Q: The target is a TusA family sulfurtransferase from Pseudocolwellia sp. AS88, with this sequence: MLTFVIVFKSISLYFKEPFKYKVKGGKLAFMLHKYDATNEKCPLPLVKMRVILKKMQTNDKCLISIADKGSKNDIPKYLTQAGYPFSSTVSASGIVELLIENR

The starting binder is an antibody Fv: VH: EVHLVESGGALVKPGGSLKLSCAASGFTSRIAGMSWVRQTPDKRLEWVATIDSYNGGTYYPDSVKGQFTISRDNAKNTLYLQMSSLKSEDTAMYYCSIEYYTGGEYWGQGTSVTVSS VL: DVLMTQTPLSLPVSLGDQASISCKSSQSLLDSDGDNLLEWYLQKPGQSPKLLVYKASNRASGVPDRFSGSGSGTDFTLKISRVEAEDLGTYYCFQTVSDDLAFGGGTKLEIK

Predicted complex (target, then binder):
Amino acid sequence: MLTFVIVFKSISLYFKEPFKYKVKGGKLAFMLHKYDATNEKCPLPLVKMRVILKKMQTNDKCLISIADKGSKNDIPKYLTQAGYPFSSTVSASGIVELLIENR
Amino acid sequence: EVHLVESGGALVKPGGSLKLSCAASGFTSRIAGMSWVRQTPDKRLEWVATIDSYNGGTYYPDSVKGQFTISRDNAKNTLYLQMSSLKSEDTAMYYCSIEYYTGGEYWGQGTSVTVSS
Amino acid sequence: DVLMTQTPLSLPVSLGDQASISCKSSQSLLDSDGDNLLEWYLQKPGQSPKLLVYKASNRASGVPDRFSGSGSGTDFTLKISRVEAEDLGTYYCFQTVSDDLAFGGGTKLEIK
Repeated sequence: MLTFVIVFKSISLYFKEPFKYKVKGGKLAFMLHKYDATNEKCPLPLVKMRVILKKMQTNDKCLISIADKGSKNDIPKYLTQAGYPFSSTVSASGIVELLIENR
Repeated sequence: EVHLVESGGALVKPGGSLKLSCAASGFTSRIAGMSWVRQTPDKRLEWVATIDSYNGGTYYPDSVKGQFTISRDNAKNTLYLQMSSLKSEDTAMYYCSIEYYTGGEYWGQGTSVTVSS
Repeated sequence: DVLMTQTPLSLPVSLGDQASISCKSSQSLLDSDGDNLLEWYLQKPGQSPKLLVYKASNRASGVPDRFSGSGSGTDFTLKISRVEAEDLGTYYCFQTVSDDLAFGGGTKLEIK
């Protein structure tokens, strides 16, 4: 039942704020912007994702989760056209997770 | 699901130089950083270098600073360690490792460096 | 410099025993976010090290629940509730809070 709290405190807080990441041995951090759009439908996931992308700094990343069929089609198309590098994975439940890098 | 293969380990004389490679294949996206860690013959582990994906920043402990240089070739998904002015205390098994900013850490099998006259 | 002290250096056990390994640091391993930046690794004979636990108490993916990490600040413990043959090898703690990343000296888990 308490699925968010125990292991990744910073991940659960990310619903609203980006997660700070620093590589082991490194001195600089970047922000990982997480957006769970699995309960939203086209066009809202695309619109909100674009707002996040505009806020990103040079090395920031965005991790978006999408379930809506329209969004699964439209978001990768937008990212390709806009020149954002990204990779995707698909969960067993059919949720698509895209990791988007700033261009 | 990434596969890491180190190479370039050799027997070298004190004062010599050596360049190690670590070829990454499989899942190579989402890498936050790549590192070299060495294991000396007494089985102690020592971190020796990290390069980040943030801005390509490089980091070293004082023990090898100025002696070792980490670099990467993104096109080849290959990590390097340039070692110079080698001493007997640099004798070790050299491992490369990857960490992902989405979680997870993977190590190669190591490459052996021996510094002896 | 953060000194990392592991005890014991060698831990002989029988299969099925509980094992407990200590790691102590000369400085606190808490970061500014309140996380203890302490990891545990297992190196089985002939293999590279594998991450078992990160941030003191979180098991890495695929690690059996008989492994548990605990502690905060400067004192940390790895417990194995029932040792199996596949658990044999050398355990290392590792701190990532400071610029001088440091491993402990290792604890060899072996059969009596």

Where do they meet?

A: Mainly around the target stretch from Y21 to L32, numbering each chain sequentially rather than by an antibody scheme. Target K24 projects from a loop and forms salt bridges with heavy E105 and light E39. Nearby, heavy Y101 lies against a largely hydrophobic patch that includes target Y21, F30, L32 and L99, while heavy R30 pairs with target E97. All structures and binding effects here are computed rather than measured, and may be mistaken.

Q: What does heavy A32V+D52W do?

A: It is predicted to weaken binding. Heavy A32 in CDR-H1 rests against target Y21, and heavy D52 in CDR-H2 against target V23. Both replacements are larger, so crowding is plausible, but the variant has no reliable pose and neither mutation can be blamed alone.

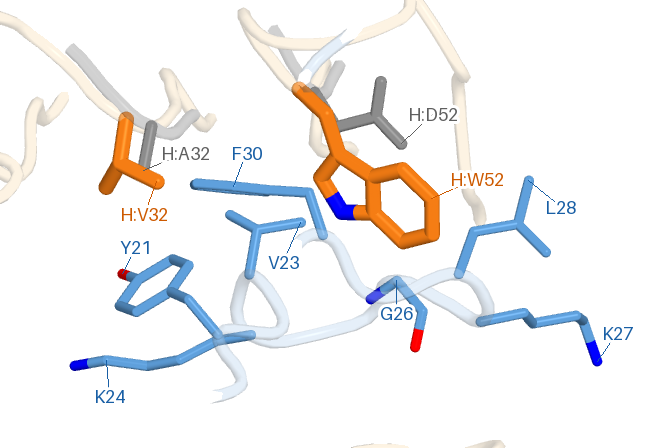
Heavy A32V+D52W is overlaid on the earlier pose, with old side chains in gray, new ones in orange and target residues, including Y21 and V23, in blue. In every panel, a dashed line is a polar contact in that particular model; the description keeps to bonds found in a majority of the models.

Q: And heavy Y101D, in CDR-H3?

A: The modelled interaction gets weaker. The tyrosine contacts target Y21, F30, L32, K61 and L99. Where the aspartate would sit is uncertain, but a short, charged side chain probably covers this mostly nonpolar surface poorly.

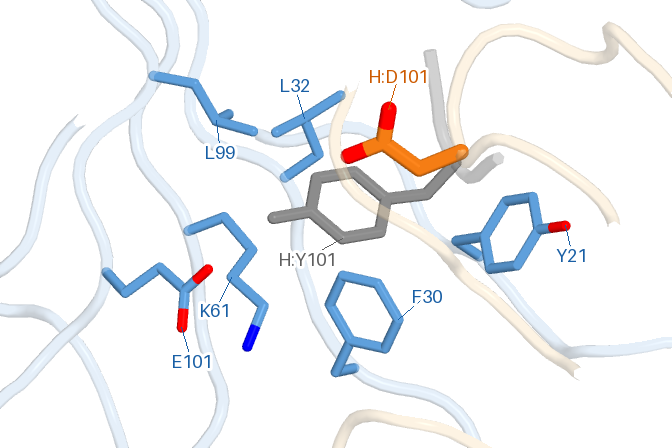
Heavy Y101D is laid onto the earlier pose beside target Y21, F30, L32 and L99.

Q: What about light F94G?

A: That is expected to hurt. This CDR-L3 phenylalanine only grazes target K24, so direct contact explains little, and the variant cannot be placed with confidence. Removing the ring may take away internal support for the antibody's loops.

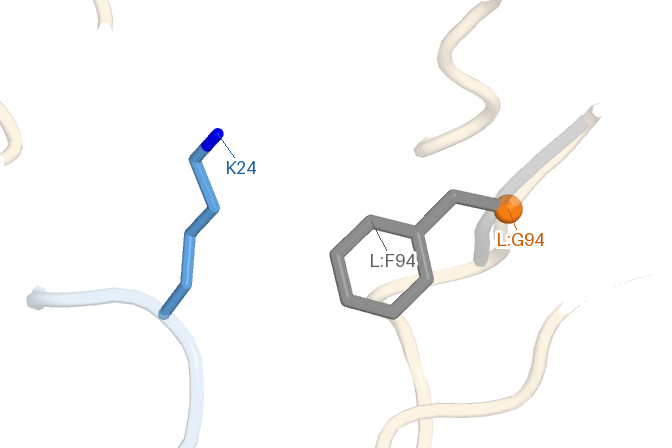
Light F94G appears on the earlier pose near target K24.

Q: How does heavy Y101F + light E39S fare?

A: Predicted binding weakens. Heavy position 101 keeps its ring but loses its hydroxyl, while light position 39, in CDR-L1, loses the carboxylate that pairs with target K24. Losing that salt bridge is a plausible cost, though the mutations come together and their new contacts are unresolved.

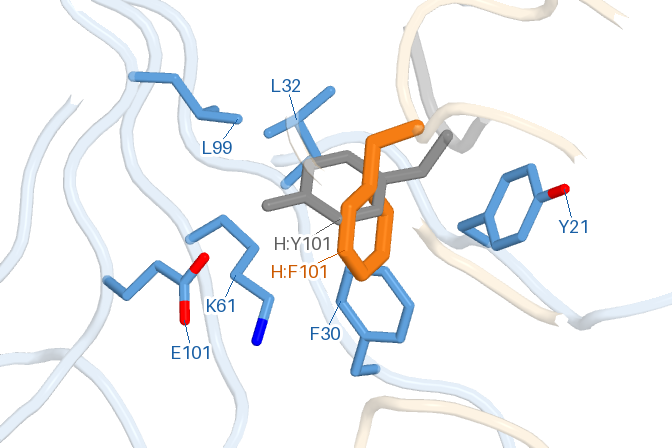
Heavy Y101F is superimposed on the earlier pose among target Y21, F30, L32 and L99.

Q: Does light T96S make a difference?

A: Predicted binding is about the same, so the starting design remains the current lead. The CDR-L3 threonine touches target K24. Serine's placement is uncertain, but the result suggests that threonine's extra methyl group contributes little.

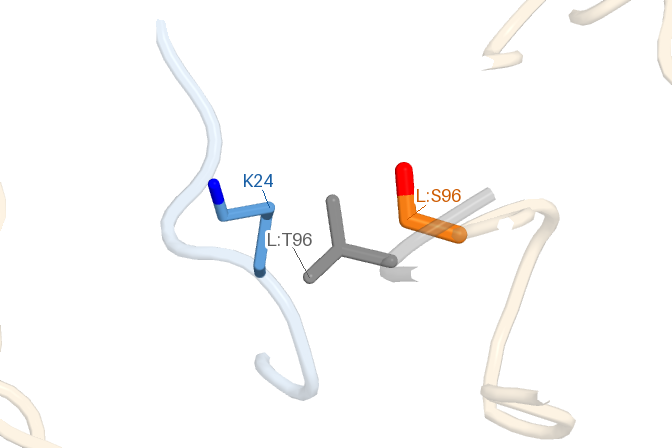
Light T96S is shown with target K24.

Q: What happens with heavy G33L+D52E+E99Y?

A: The combination is predicted to weaken binding. Heavy E99 in CDR-H3 hydrogen-bonds to target Y21 and the backbone of target K24, and tyrosine is unlikely to reproduce that arrangement. Heavy G33 and D52 both lie by target V23, the glycine only marginally, and both gain bulk. No dependable pose emerges to show which change matters.

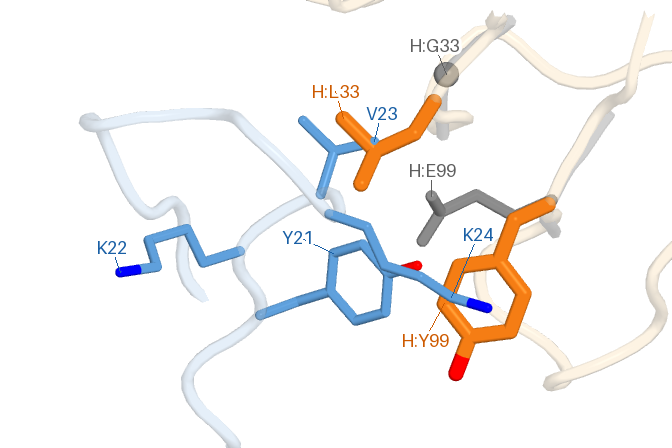
Heavy G33L+E99Y is overlaid on the earlier pose beside target Y21, V23 and K24.

Q: What does heavy Y59L do in CDR-H2?

A: It makes the modelled interaction weaker. The tyrosine lies along target G25, G26 and K27, a turn where the glycines leave the backbone exposed. Leucine's contacts are uncertain, but a branched hydrocarbon may suit that surface less well than a flat ring.

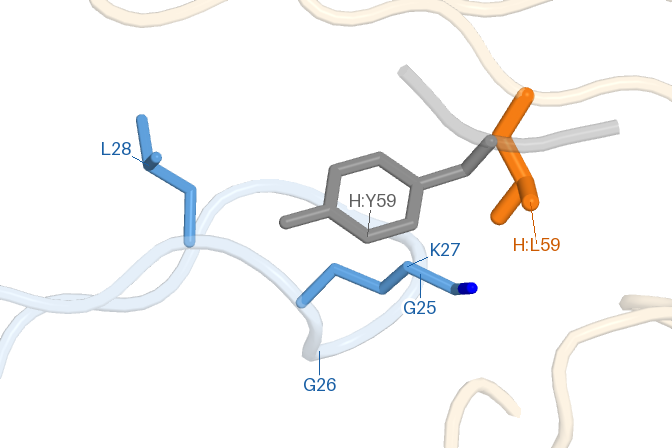
Heavy Y59L is shown beside target G25, G26 and K27.

Q: And heavy Y59N?

A: This is predicted to strengthen binding, and the variant becomes the current lead. Asparagine keeps the contact with target K27 and trades the ring's packing over the glycines for a hydrogen bond to the backbone of target G25. Leucine's side chain cannot make that bond, which suggests that the amide matters more than simply being smaller. Elsewhere, heavy T50 gains contact with target G25, and light D99 gains a salt bridge to target K22.

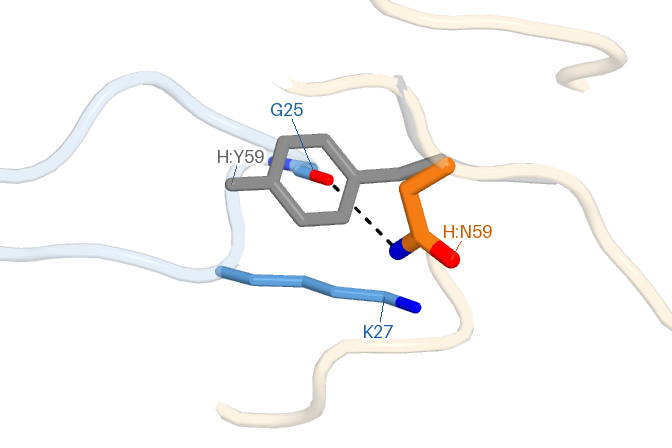
Heavy Y59N is shown with target G25 and K27, the old binder laid onto the new pose.

Q: With that carried forward, what about heavy T50S+Y54F?

A: The pair is expected to hurt. In the current lead, heavy T50 hydrogen-bonds to the backbone of target K24 and touches target G25, while heavy Y54 leans on target K61. These CDR-H2 mutations remove a methyl and a hydroxyl, respectively. Without a trustworthy pose, the contacts do not explain the loss.

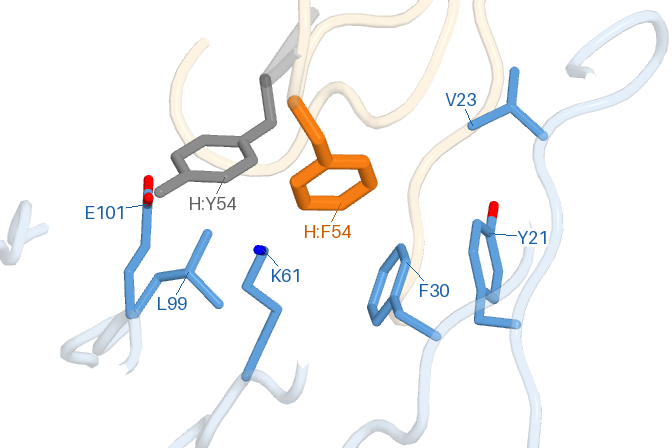
Heavy Y54F appears with nearby target residues, including F30 and K61.

Q: How about heavy Y54N+Y101F?

A: The modelled interaction gets stronger, and both mutations join the current lead. Where heavy Y54 simply rests on target K61, asparagine also hydrogen-bonds to it, and it reaches target N59, bonding to its backbone. Heavy F101 keeps the ring's contacts with target Y21, F30 and L99 and adds target K61, although heavy R30 loses its packing against target E97. An amide at the polar edge and a plain ring on the hydrophobic patch make chemical sense, but neither is tested alone.

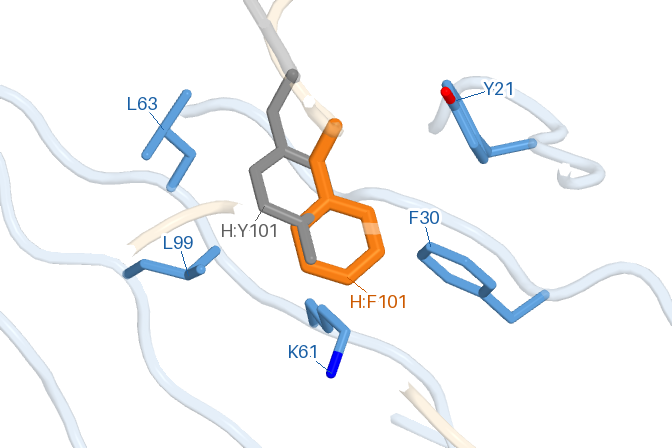
Heavy Y101F is shown among target Y21, F30, K61 and L99.

Q: What is the effect of heavy E99I?

A: It is predicted to weaken binding greatly. The glutamate lies against target V23 and K24 and hydrogen-bonds to target Y21 and the K24 backbone. Isoleucine's side chain can make neither bond. The variant has no reliable pose, but as a single mutation it points to an important polar anchor here.

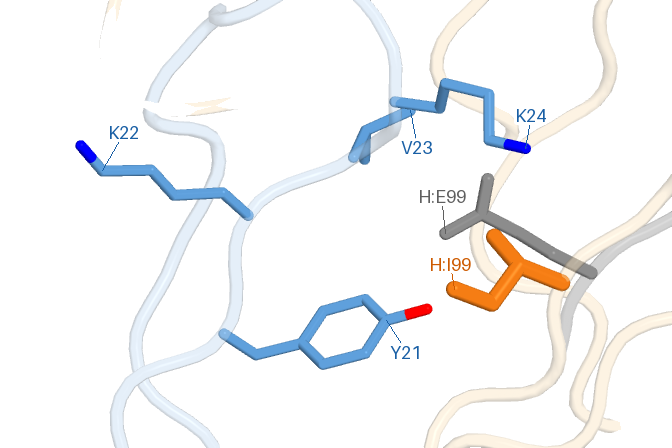
Heavy E99I is shown against target Y21, K22, V23 and K24.

Q: And heavy N55E+E99R+F101W?

A: The modelled interaction becomes much weaker. Arginine reverses the charge at heavy position 99, next to the positive target K24, and tryptophan puts a larger ring by target Y21, F30 and L99. Heavy N55 only brushes target L28. Charge reversal is a reasonable suspect, but the effects are mixed together and the new geometry is unknown.

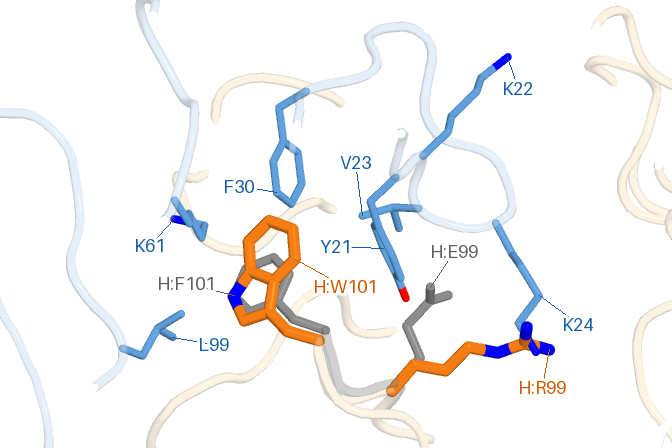
Heavy E99R+F101W is laid onto the earlier pose near target Y21, K24, F30 and L99.

Q: What comes of heavy T50I+D52P?

A: It is expected to hurt badly. Isoleucine lacks the hydroxyl that lets heavy T50 bond to the backbone of target K24. Proline, replacing the aspartate beside target V23, could distort CDR-H2. Both explanations are inferences, since the variant cannot be positioned reliably.

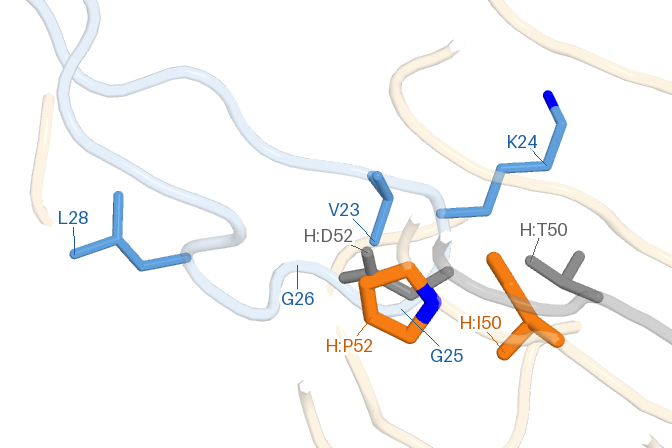
Heavy T50I+D52P appears beside target V23, K24 and G25.

Q: What about heavy S29H+R30H+A32P, in CDR-H1?

A: This is predicted to strengthen binding greatly, and it becomes the current lead. Heavy S29 hardly reaches target S87 and T89, whereas histidine there lies against target E97 and hydrogen-bonds to it. Heavy H30 gives up arginine's salt bridge to target E97 but still hydrogen-bonds to target S87 and E97, and its packing spreads from target L99 across S87 to T89 and E97 to L99. Heavy P32 keeps alanine's contact with target Y21.

Around them, heavy T28 gains a backbone hydrogen bond to target T89 and contact with target S91, and heavy F101 reaches target L63. Heavy F27 loses contact with target T89, and heavy N54 loses its hydrogen bonds. The loop seems to fit more closely against the target's strands, perhaps stiffened by proline, but the credit belongs to the set.

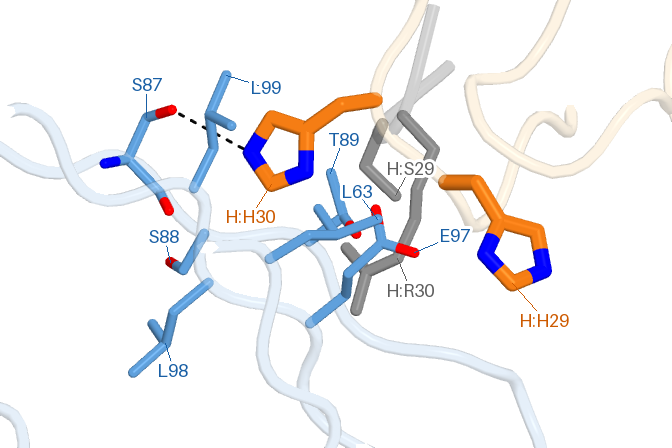
Heavy S29H+R30H is shown with target S87, T89, E97 and L99, the old binder laid onto the new pose.

Q: From there, how does heavy T50I + heavy Y100F + light D33T do?

A: Predicted binding weakens. Heavy I50 touches target V23 and G25 but loses the hydrogen bond to the target K24 backbone, and heavy N59 loses contact with target K27. Before and after, heavy position 100 only skims target Y21, as light position 33 does target K20. The lost bond is therefore the likeliest cause, though it is not isolated.

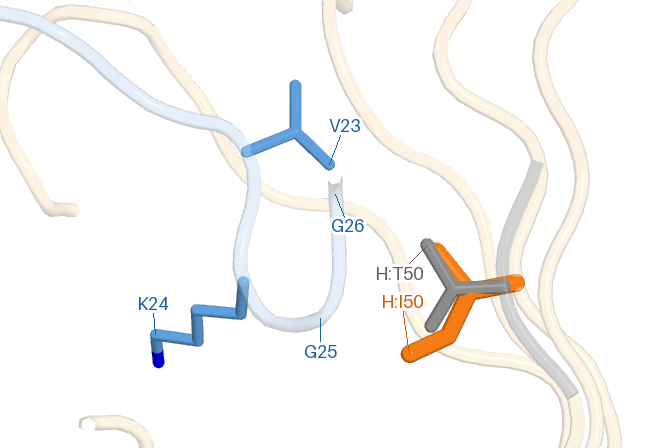
Heavy T50I is shown with target V23, K24 and G25.

Q: What does light T96N change?

A: The modelled interaction is essentially unchanged, and the current lead keeps threonine. Asparagine also rests against target K24, and light Y41 gains a hydrogen bond to that lysine without evident benefit. Together with the serine variant, this suggests that several small polar side chains fit here.

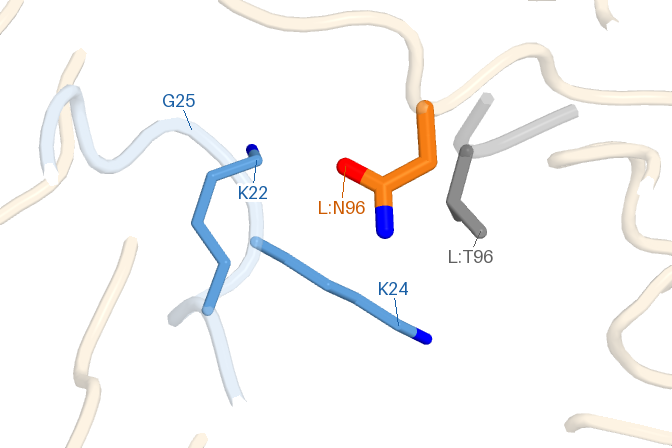
Light T96N appears near target K22, K24 and G25.

Q: And heavy T28H+T50D?

A: That pair is predicted to weaken binding sharply. Heavy T28 touches target S91 and bonds to target T89 through its own backbone, which histidine could in principle still do. Aspartate at heavy position 50 replaces a hydroxyl with a charge close to the backbone of target K24 and G25, where burial may be costly. With no dependable pose, either mutation could be responsible.

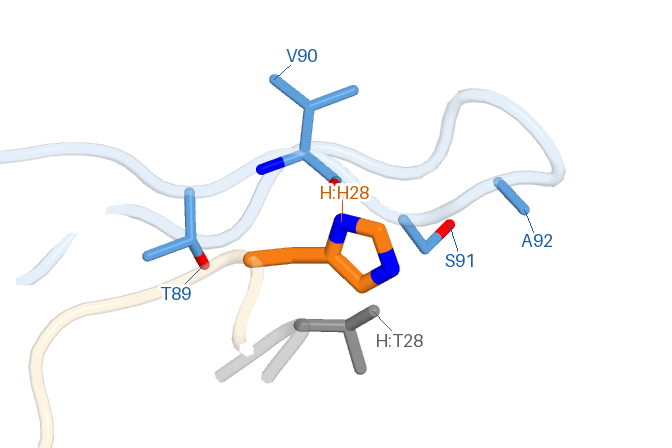
Heavy T28H is overlaid on the earlier pose beside target T89, V90, S91 and A92.

Q: How does light V97L fare?

A: It is expected neither to help nor to hurt, and it is not kept. Valine and leucine at this CDR-L3 position both make only glancing contact with target K22, so the extra carbon probably has little to act on.

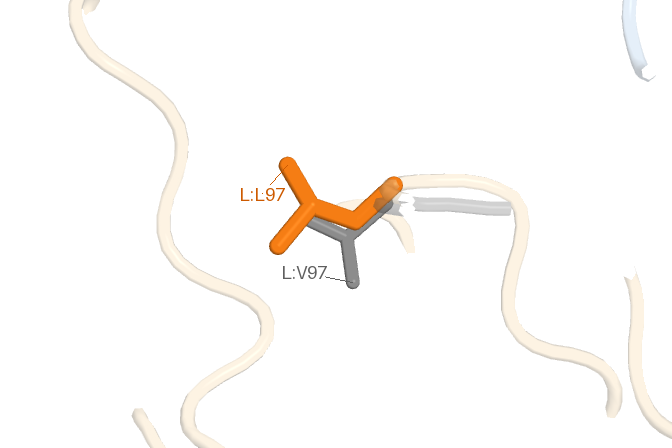
Light V97L is shown with no target residue close enough to be drawn.

Q: Which design comes out best overall?

A: The one carrying heavy S29H+R30H+A32P+Y54N+Y59N+Y101F, with the light chain unchanged. It is predicted to bind far more strongly than the starting design, and its interface is modelled with confidence.

Its sequence is: VH: EVHLVESGGALVKPGGSLKLSCAASGFTHHIPGMSWVRQTPDKRLEWVATIDSNNGGTNYPDSVKGQFTISRDNAKNTLYLQMSSLKSEDTAMYYCSIEYFTGGEYWGQGTSVTVSS VL: DVLMTQTPLSLPVSLGDQASISCKSSQSLLDSDGDNLLEWYLQKPGQSPKLLVYKASNRASGVPDRFSGSGSGTDFTLKISRVEAEDLGTYYCFQTVSDDLAFGGGTKLEIK

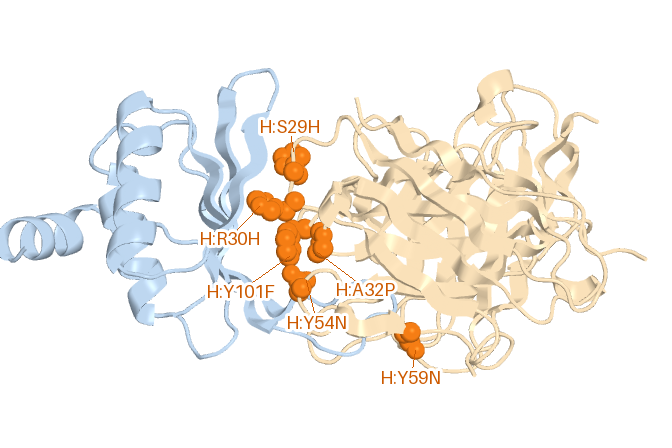
The whole final complex shows the target in pale blue and the binder in pale orange, with side chains that differ from the start as orange spheres.

Q: So what does this target want from a binder?

A: At the target loop around K24, the predictions favor well-placed polar groups. Heavy E99 bonds to target Y21 and the K24 backbone, heavy T50 to that same backbone, and heavy N59 to the backbone of target G25. Acidic side chains at heavy 105 and light 39 pair with the lysine's charge.

On the target's strands, they favor an aromatic ring at heavy 101, with phenylalanine covering target Y21, F30, L32, L63 and L99, and heavy N54 at the edge of that patch. They also favor heavy H29, H30 and P32 as a group, with the histidines engaging target E97, heavy H30 reaching target S87, and heavy T28 meeting target T89.

Single mutations argue against aspartate at heavy 101, isoleucine at heavy 99, leucine at heavy 59 and glycine at light 94. Every variant that changes heavy T50 or D52 also has weaker predicted binding, though always with other mutations present. The modest changes at light 96 and 97 appear tolerated but bring no predicted gain.